The site on this target, excinuclease ABC subunit C from Alphaproteobacteria, poses a mixed chemical problem. Aromatic and aliphatic side chains on its helices and strands lie among charged residues and exposed backbone groups. A binder has to cover the nonpolar surface without stranding the polar groups, which give up water when buried and need new partners.

Target sequence: MTEGAFLYIVRCADGSFYIGTTRTALEIRIAQHKAGTFDGYTCTRLPVTLVFSQWFDRVTDAIENERKLKKWSRAKKEAFIRGDFTALKELSARRSRHPPKPTEI

Starting antibody Fv: VH: QVQLVQSGAEVKKPGESVKVSCKASGYTFEDYYLHWVRQAPGQGLEWMGWILPMLDMRQYNEKFKGRVTITADKSTSTAYMELSSLRSEDTAVYYCARLTSYSAYWGQGTTVTVSS VL: DIQMTQSPSSLSASVGDRVTITCKASQNIEDFFAWYQQKPGKAPKLLISSASTLQSGVPSRFSGSGSGTDFTLTISSLQPEDFATYFCQQQFIQKYTFGQGTKVEIK

A model of the two together, with the target as the first chain:
């Protein structure tokens, strides 16, 4: 039995993020989200775009990282997706309450 | 000042492994992706992978097919790249780099020469 | 994998010329795109981030444009210090790819 899993993030139509894990093929899970047949959160926020994926050899590591990421603000999730994760001072409320914007979809 | 200081040049034989270190200073090491990029003589840049130390998260270029291992030691702010089963075409300058969508800081490079 | 195709692979130009380098992505990468300059024996230097954002300390004669699949670097008036190799780079879904490079030679 495989004990690995993908951690993945999709961006929803409203700009929100859904974070999940899957032991099945990632492409199948993403197709389920896009079809609106997997999860109540994403099915009401179509279309969705896969913006991050990471294989973990141990499913427990994927779940632990999923839990950490879910606690992050939208600004931190956006920075992570862009590969720009930095100290919180660059995303602080004093500077801006908006995350760095992706240019467009 | 952000600094990335790499270990010294290496001469290796085919089939051996090399482990290059990259000591970071001037920033919170665990908060940033650290990349490894190589450049063979007269050739372009080739991305090898990254590590995000805060999450112990890694991604690799599939070209290396499990020959590369990237690790980090948060207590010493040092990243490592190990390339195994060396071939002559692995002769290159190996860089560590802190890359974001808005900034880049590069190590000085480490020359690895693979010859029999 | 996302392929990045640069053109031309090399060019010769005179000081004061306008130089244009292009890069095409094999799929939509939004603005997850950068331009780097590399001089012989040196590490690459970031010029343009997010397709069009000029980095601090980079002369204003450099500009970048494009999004999606087609990206352009322009040097409006080539200077002797601009002799270098230029690389495009994408980072969509955090898997990085560099273009093969464009060598700019001064006539």

Residues are numbered sequentially along each chain; those marked heavy or light belong to the antibody, and all others to the target. All structures and outcomes here are computed, so they remain predictions that no measurement has verified. Each candidate is made from, and compared with, the best design so far.

The first candidate changes heavy tyrosine 33 to phenylalanine and light aspartate 31 to serine, and is predicted to bind far more weakly than the start. Heavy Tyr33 lies against Phe80 and Gly83 and hydrogen-bonds to the Phe80 backbone, while light Asp31 forms a salt bridge with Arg82. The mutations remove a hydroxyl and a charge, and either loss could matter, but the model cannot place this candidate reliably.

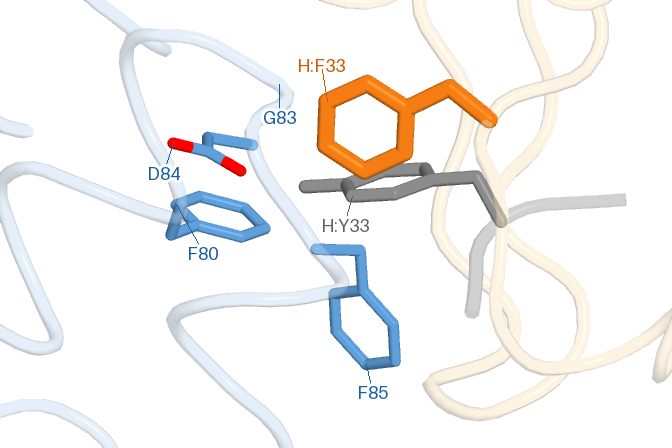
Heavy tyrosine 33 to phenylalanine near Phe80 and Gly83, with the old side chain gray, the new one orange and target residues blue. Each close-up shows one of several predicted models, with close polar atoms joined by dashes; the description keeps to bonds found in a majority of the models.

With heavy aspartate 31 to threonine and light tyrosine 96 to serine, the modelled hold on the target is weaker. Heavy Asp31 only grazes Phe85 and Thr86, and light Tyr96 has no consistent target contact. The new binding mode is uncertain, and the old contacts do not explain the decline.

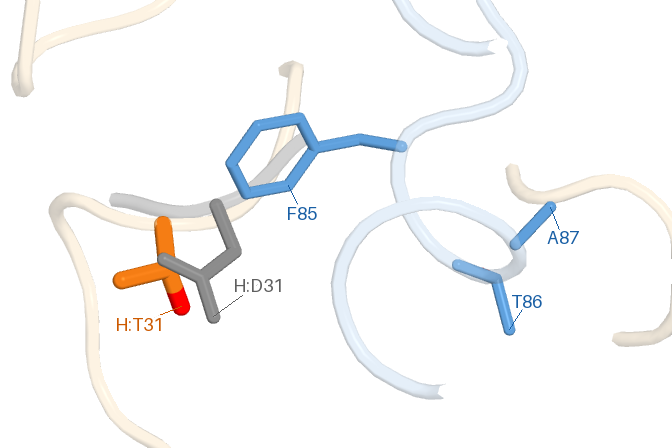
Heavy aspartate 31 to threonine near Phe85 and Thr86.

Heavy tyrosine 32 to histidine with light phenylalanine 32 to glycine amounts to a large downgrade in predicted binding. The original rings rest on Thr86 and Arg82, respectively. No dependable complex emerges, plausibly because histidine offers less nonpolar surface and glycine has no side chain.

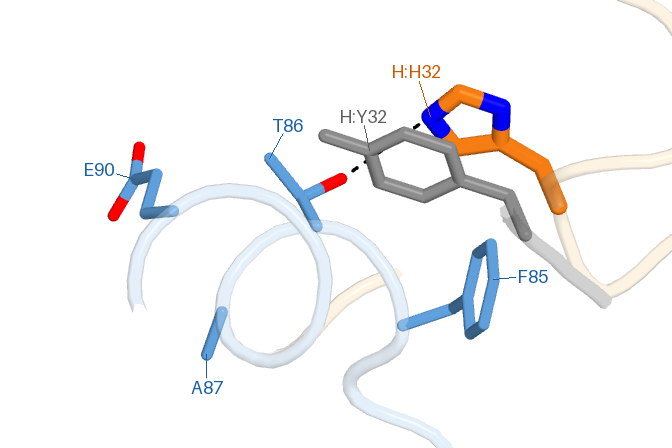
Heavy tyrosine 32 to histidine near Phe85 and Thr86.

As long as it carries heavy aspartate 31 to tyrosine and heavy serine 101 to tyrosine, the antibody is expected to underperform the start. Heavy Asp31 is peripheral, but heavy Ser101 hydrogen-bonds to Asp84 through both backbone and side chain. A bulky ring may disrupt that short-range pairing, although the candidate's placement is unresolved.

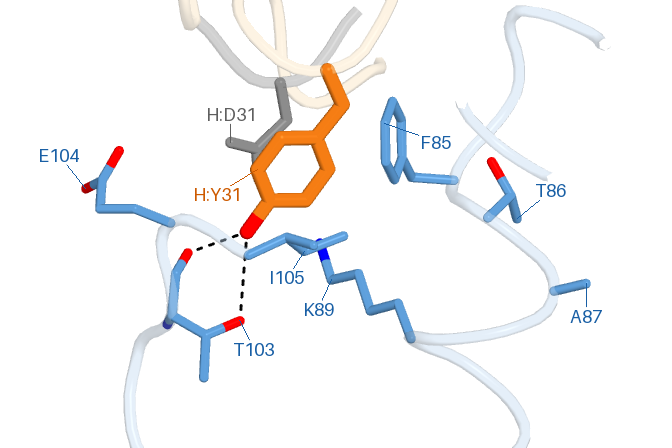
Heavy aspartate 31 to tyrosine near Phe85, Thr86 and Lys89.

In the candidate with heavy tyrosine 33 to tryptophan and heavy arginine 58 to isoleucine, predicted binding is stronger. Heavy Trp33 gives up the hydrogen bond to Phe80 but extends its contact from Phe80 and Gly83 to Phe85. Heavy Ile58 keeps the backbone hydrogen bond to Gln54, which needs no particular side chain. The broader ring may offset losses elsewhere, including the heavy Ser101 side-chain bond to Asp84, but neither mutation is isolated. Both are carried forward.

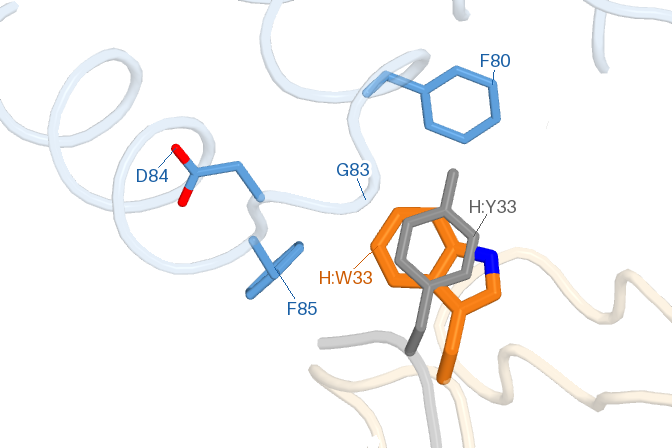
Heavy tyrosine 33 to tryptophan near Phe80, Gly83 and Phe85.

Heavy leucine 52 to histidine with light phenylalanine 32 to histidine is a large computed setback against this new best design. Heavy Leu52 brushes Phe80, and light Phe32 lies across Ile81 and Arg82. Polar imidazoles may suit these largely nonpolar contacts poorly, though no reliable structure shows how.

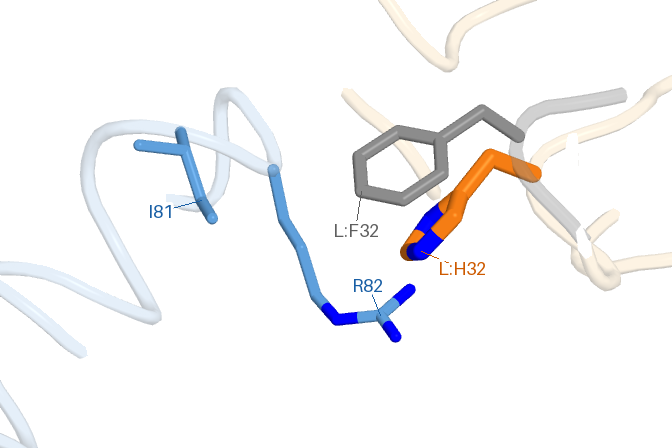
Light phenylalanine 32 to histidine, overlaid on the earlier pose beside Ile81 and Arg82.

With heavy aspartate 31 to methionine and heavy methionine 54 to tyrosine, the antibody is expected to fall far short of the best design so far. Heavy Asp31 now contacts Phe85 and forms a salt bridge with Lys89, which methionine cannot do. Heavy Met54 also meets Phe85, where a rigid ring may fit less easily than a flexible chain. The resulting arrangement is uncertain.

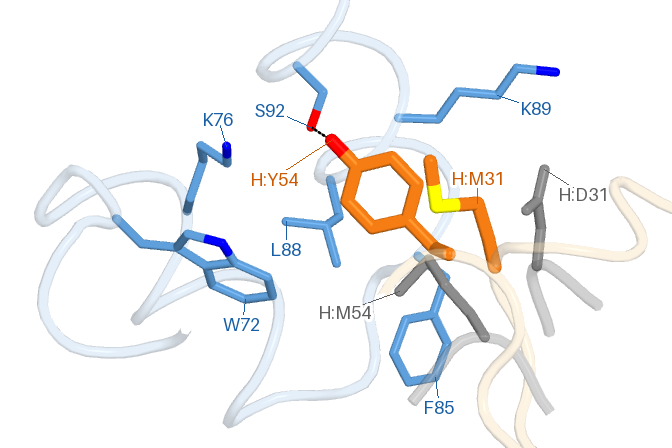
Heavy methionine 54 to tyrosine and heavy aspartate 31 to methionine near Phe85, Leu88 and Lys89.

In the candidate with light aspartate 31 to isoleucine and light phenylalanine 92 to tryptophan, the modelled hold is much weaker. Isoleucine cannot keep the salt bridge to Arg82, and tryptophan enlarges a residue that only skims Thr49 and Leu50. Without a trustworthy complex, the cause cannot be assigned.

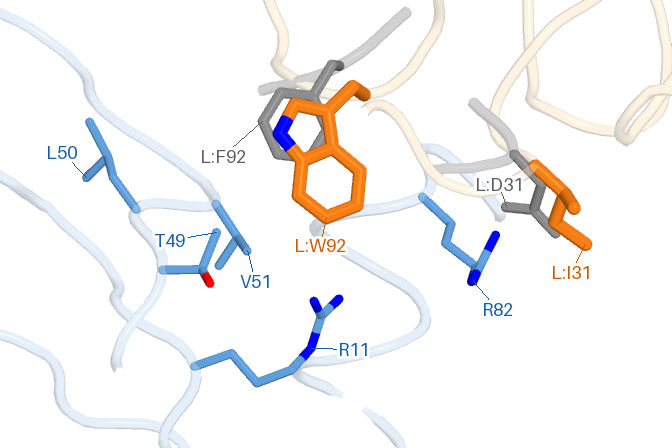
Light phenylalanine 92 to tryptophan and light aspartate 31 to isoleucine, overlaid on the earlier pose near Thr49, Leu50 and Arg82.

Heavy tryptophan 50 to glutamine is a severe downgrade to predicted binding, and leaves the docking ill-defined. Heavy Trp50 makes only glancing contact with Gln54, too little to explain the result. Its ring may instead support the neighbouring antibody loops.

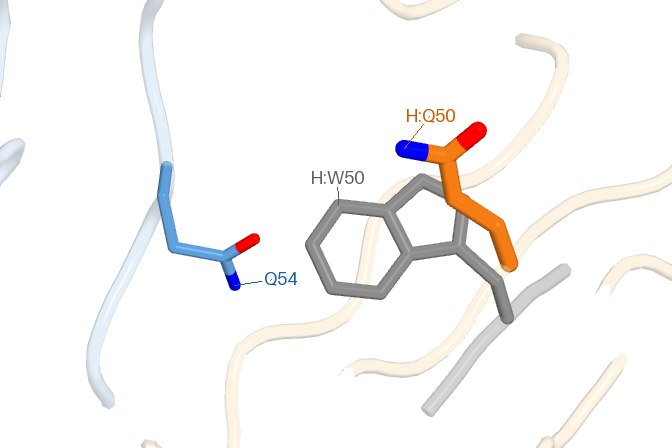
Heavy tryptophan 50 to glutamine near Gln54.

Carrying heavy serine 101 to phenylalanine, the antibody is expected to trail the best design so far. The serine lightly touches Arg82, Gly83 and Asp84, whereas the phenylalanine rests on Arg82 and makes a backbone hydrogen bond with it. These added contacts do not account for the decline; as with tyrosine earlier, bulk may be unwelcome beside this polar turn.

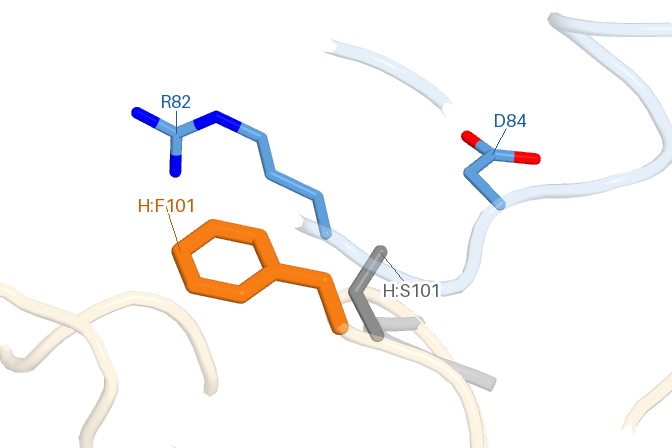
Heavy serine 101 to phenylalanine near Arg82 and Asp84.

In the candidate with heavy tryptophan 33 to arginine, the computed hold is stronger. The arginine keeps the Phe85 contact but leaves Phe80 and Gly83. Meanwhile heavy Met57 reaches Phe52, and light Ser50 hydrogen-bonds to Arg82. Removing the ring may let the surrounding loops settle more favorably. The mutation is retained.

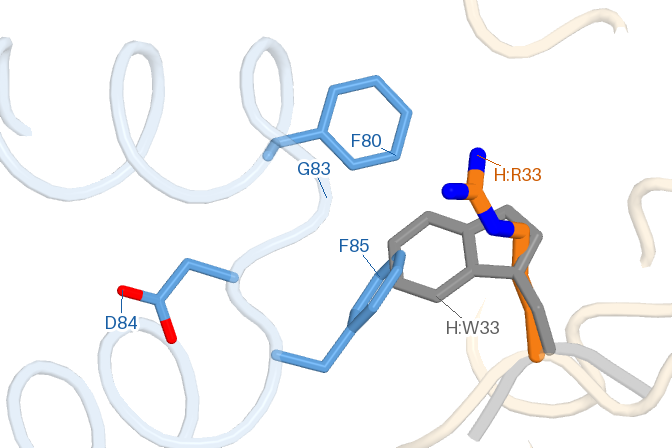
Heavy tryptophan 33 to arginine near Phe80, Gly83 and Phe85.

Heavy arginine 33 to tyrosine with light glutamine 94 to methionine is a major step down in predicted binding. Heavy Tyr33 trades Phe85 for its original contacts with Phe80 and Gly83. Light Met94 stays on Phe52 and spreads over Ile81, Arg82 and Gly83, but loses the glutamine's hydrogen bond to the Phe80 backbone. The light Ser50 bond to Arg82 and the heavy Tyr32 contact with Phe85 also disappear. Added nonpolar contact apparently fails to compensate.

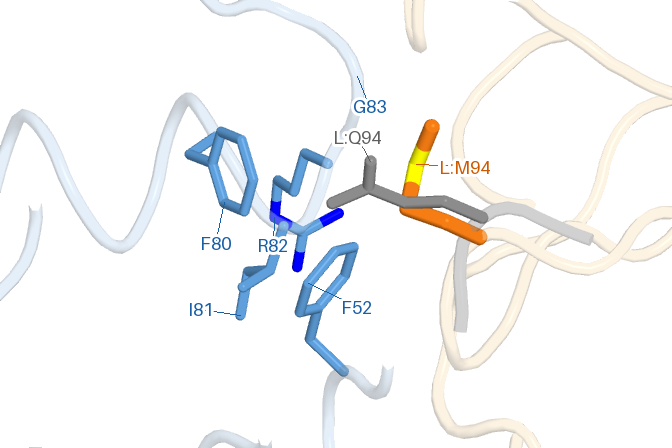
Light glutamine 94 to methionine near Phe52, Phe80, Ile81 and Arg82.

When heavy arginine 33 to tyrosine is paired with heavy serine 101 to aspartate, the antibody is expected to lag far behind the best design so far. The tyrosine again bonds to Phe80, this time keeping Phe85. Heavy Asp101 replaces a backbone hydrogen bond to Gly83 with a salt bridge to Arg82, but also sits against the like-charged Asp84. That repulsion, or the returning ring, may outweigh the contacts gained here and elsewhere.

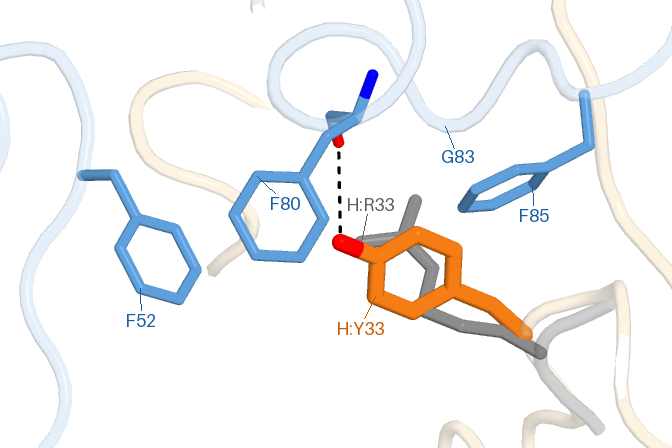
Heavy arginine 33 to tyrosine near Phe80, Gly83 and Phe85.

With heavy leucine 55 to lysine and heavy aspartate 56 to isoleucine, the modelled hold is far weaker. Heavy Leu55 sits against Trp72 and Phe80, while heavy Asp56 hardly reaches Phe56. Placing a charge in that hydrophobic patch is a plausible cause, but the candidate has no well-defined position.

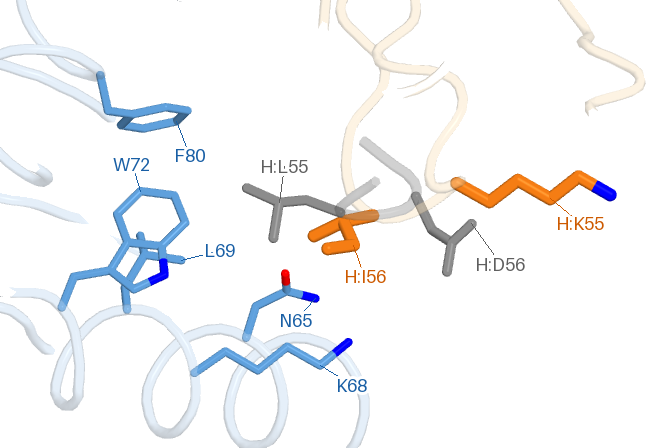
Heavy leucine 55 to lysine and heavy aspartate 56 to isoleucine, overlaid on the earlier pose near Leu69, Trp72 and Phe80.

Heavy arginine 33 to serine with light isoleucine 93 to leucine is an upgrade to predicted binding. Heavy Ser33 still touches Phe85, and heavy Thr100 now joins it, perhaps using the vacated space. Light Leu93 shifts along the target strand from Val51 and Phe52 to Leu50 and Val51, keeping an aliphatic match. The credit cannot be divided, and both mutations are kept.

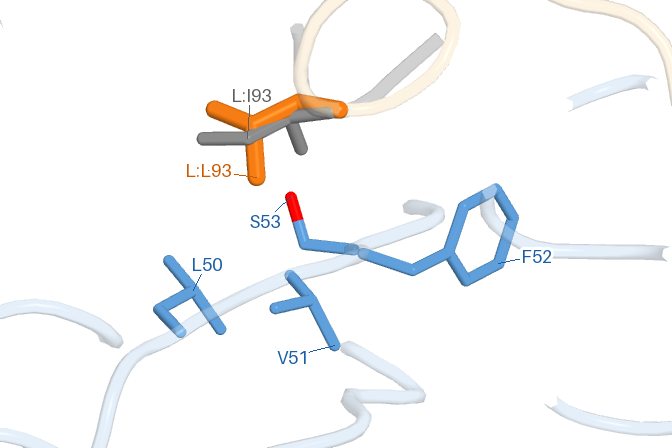
Light isoleucine 93 to leucine near Leu50, Val51 and Phe52.

As long as it includes light phenylalanine 32 to aspartate, the antibody is predicted to bind far less well than the best design so far. The ring covers Ile81 and Arg82, whereas the aspartate makes no lasting target contact despite its complementary charge. Other contacts go too, including the heavy Asp31 salt bridge to Lys89. This position appears to need nonpolar surface, consistent with the glycine and histidine candidates.

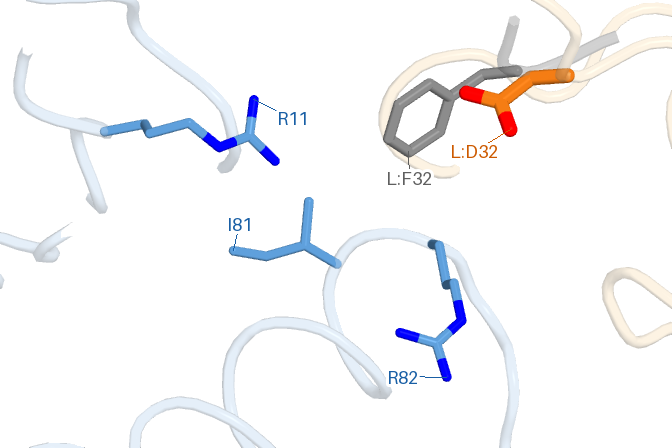
Light phenylalanine 32 to aspartate near Arg11, Ile81 and Arg82.

In the candidate with heavy tyrosine 32 to leucine and light phenylalanine 92 to tryptophan, the computed hold is weaker. Leucine keeps Phe85 but loses the tyrosine's packing and hydrogen bond with Thr86. Light Trp92 firms up a faint contact with Thr49, yet heavy Met54, Thr100 and Ser101 lose contacts with Leu88, Phe85 and Gly83, respectively. The heavy-chain losses probably outweigh that gain.

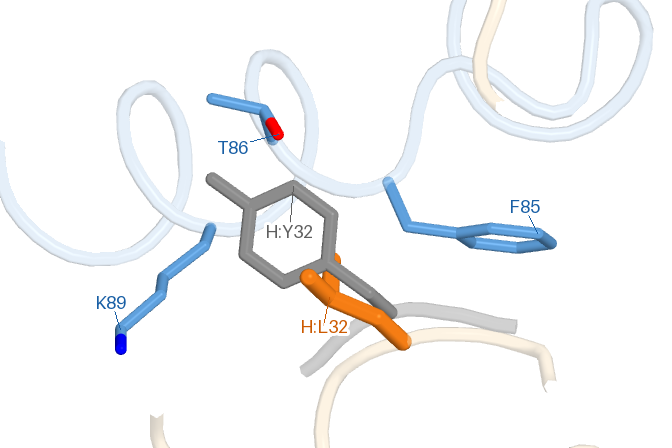
Heavy tyrosine 32 to leucine near Phe85 and Thr86.

The best design overall carries heavy tyrosine 33 to serine, heavy arginine 58 to isoleucine and light isoleucine 93 to leucine. Its interface is modelled with confidence, and it is predicted to bind far better than the start.

Final design: VH: QVQLVQSGAEVKKPGESVKVSCKASGYTFEDYSLHWVRQAPGQGLEWMGWILPMLDMIQYNEKFKGRVTITADKSTSTAYMELSSLRSEDTAVYYCARLTSYSAYWGQGTTVTVSS VL: DIQMTQSPSSLSASVGDRVTITCKASQNIEDFFAWYQQKPGKAPKLLISSASTLQSGVPSRFSGSGSGTDFTLTISSLQPEDFATYFCQQQFLQKYTFGQGTKVEIK

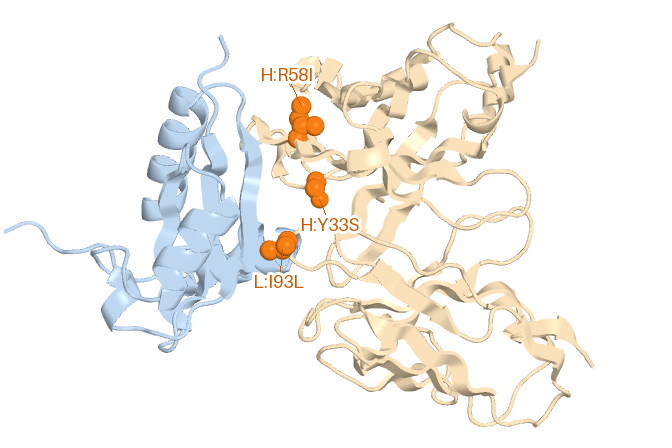
The final complex, with the target pale blue, the antibody pale orange and side chains that differ from the start as orange spheres.

For this target, the predictions favor nonpolar cover over the exposed hydrophobic residues: heavy Leu55 and Met57 around Trp72, Phe80 and Phe52, heavy Leu52 and Met54 at Phe85 and Leu88, light Leu93 on Leu50 and Val51, and light Phe32 across Ile81 and Arg82. Polar partners complete the interface. Heavy Tyr32 and Gln59 and light Gln94 hydrogen-bond to Thr86, Gln54 and the Phe80 backbone, respectively, while heavy Asp31 and light Glu30 pair with Lys89 and Arg11.

The predictions also favor small residues at heavy 33 and 101, although serine at 33 appears only alongside another mutation. The clearest changes to avoid, each tested alone, are an acid at light 32, a ring at heavy 101 and glutamine in place of heavy Trp50. Paired mutations suggest also avoiding charge at heavy 55 and an acid facing Asp84.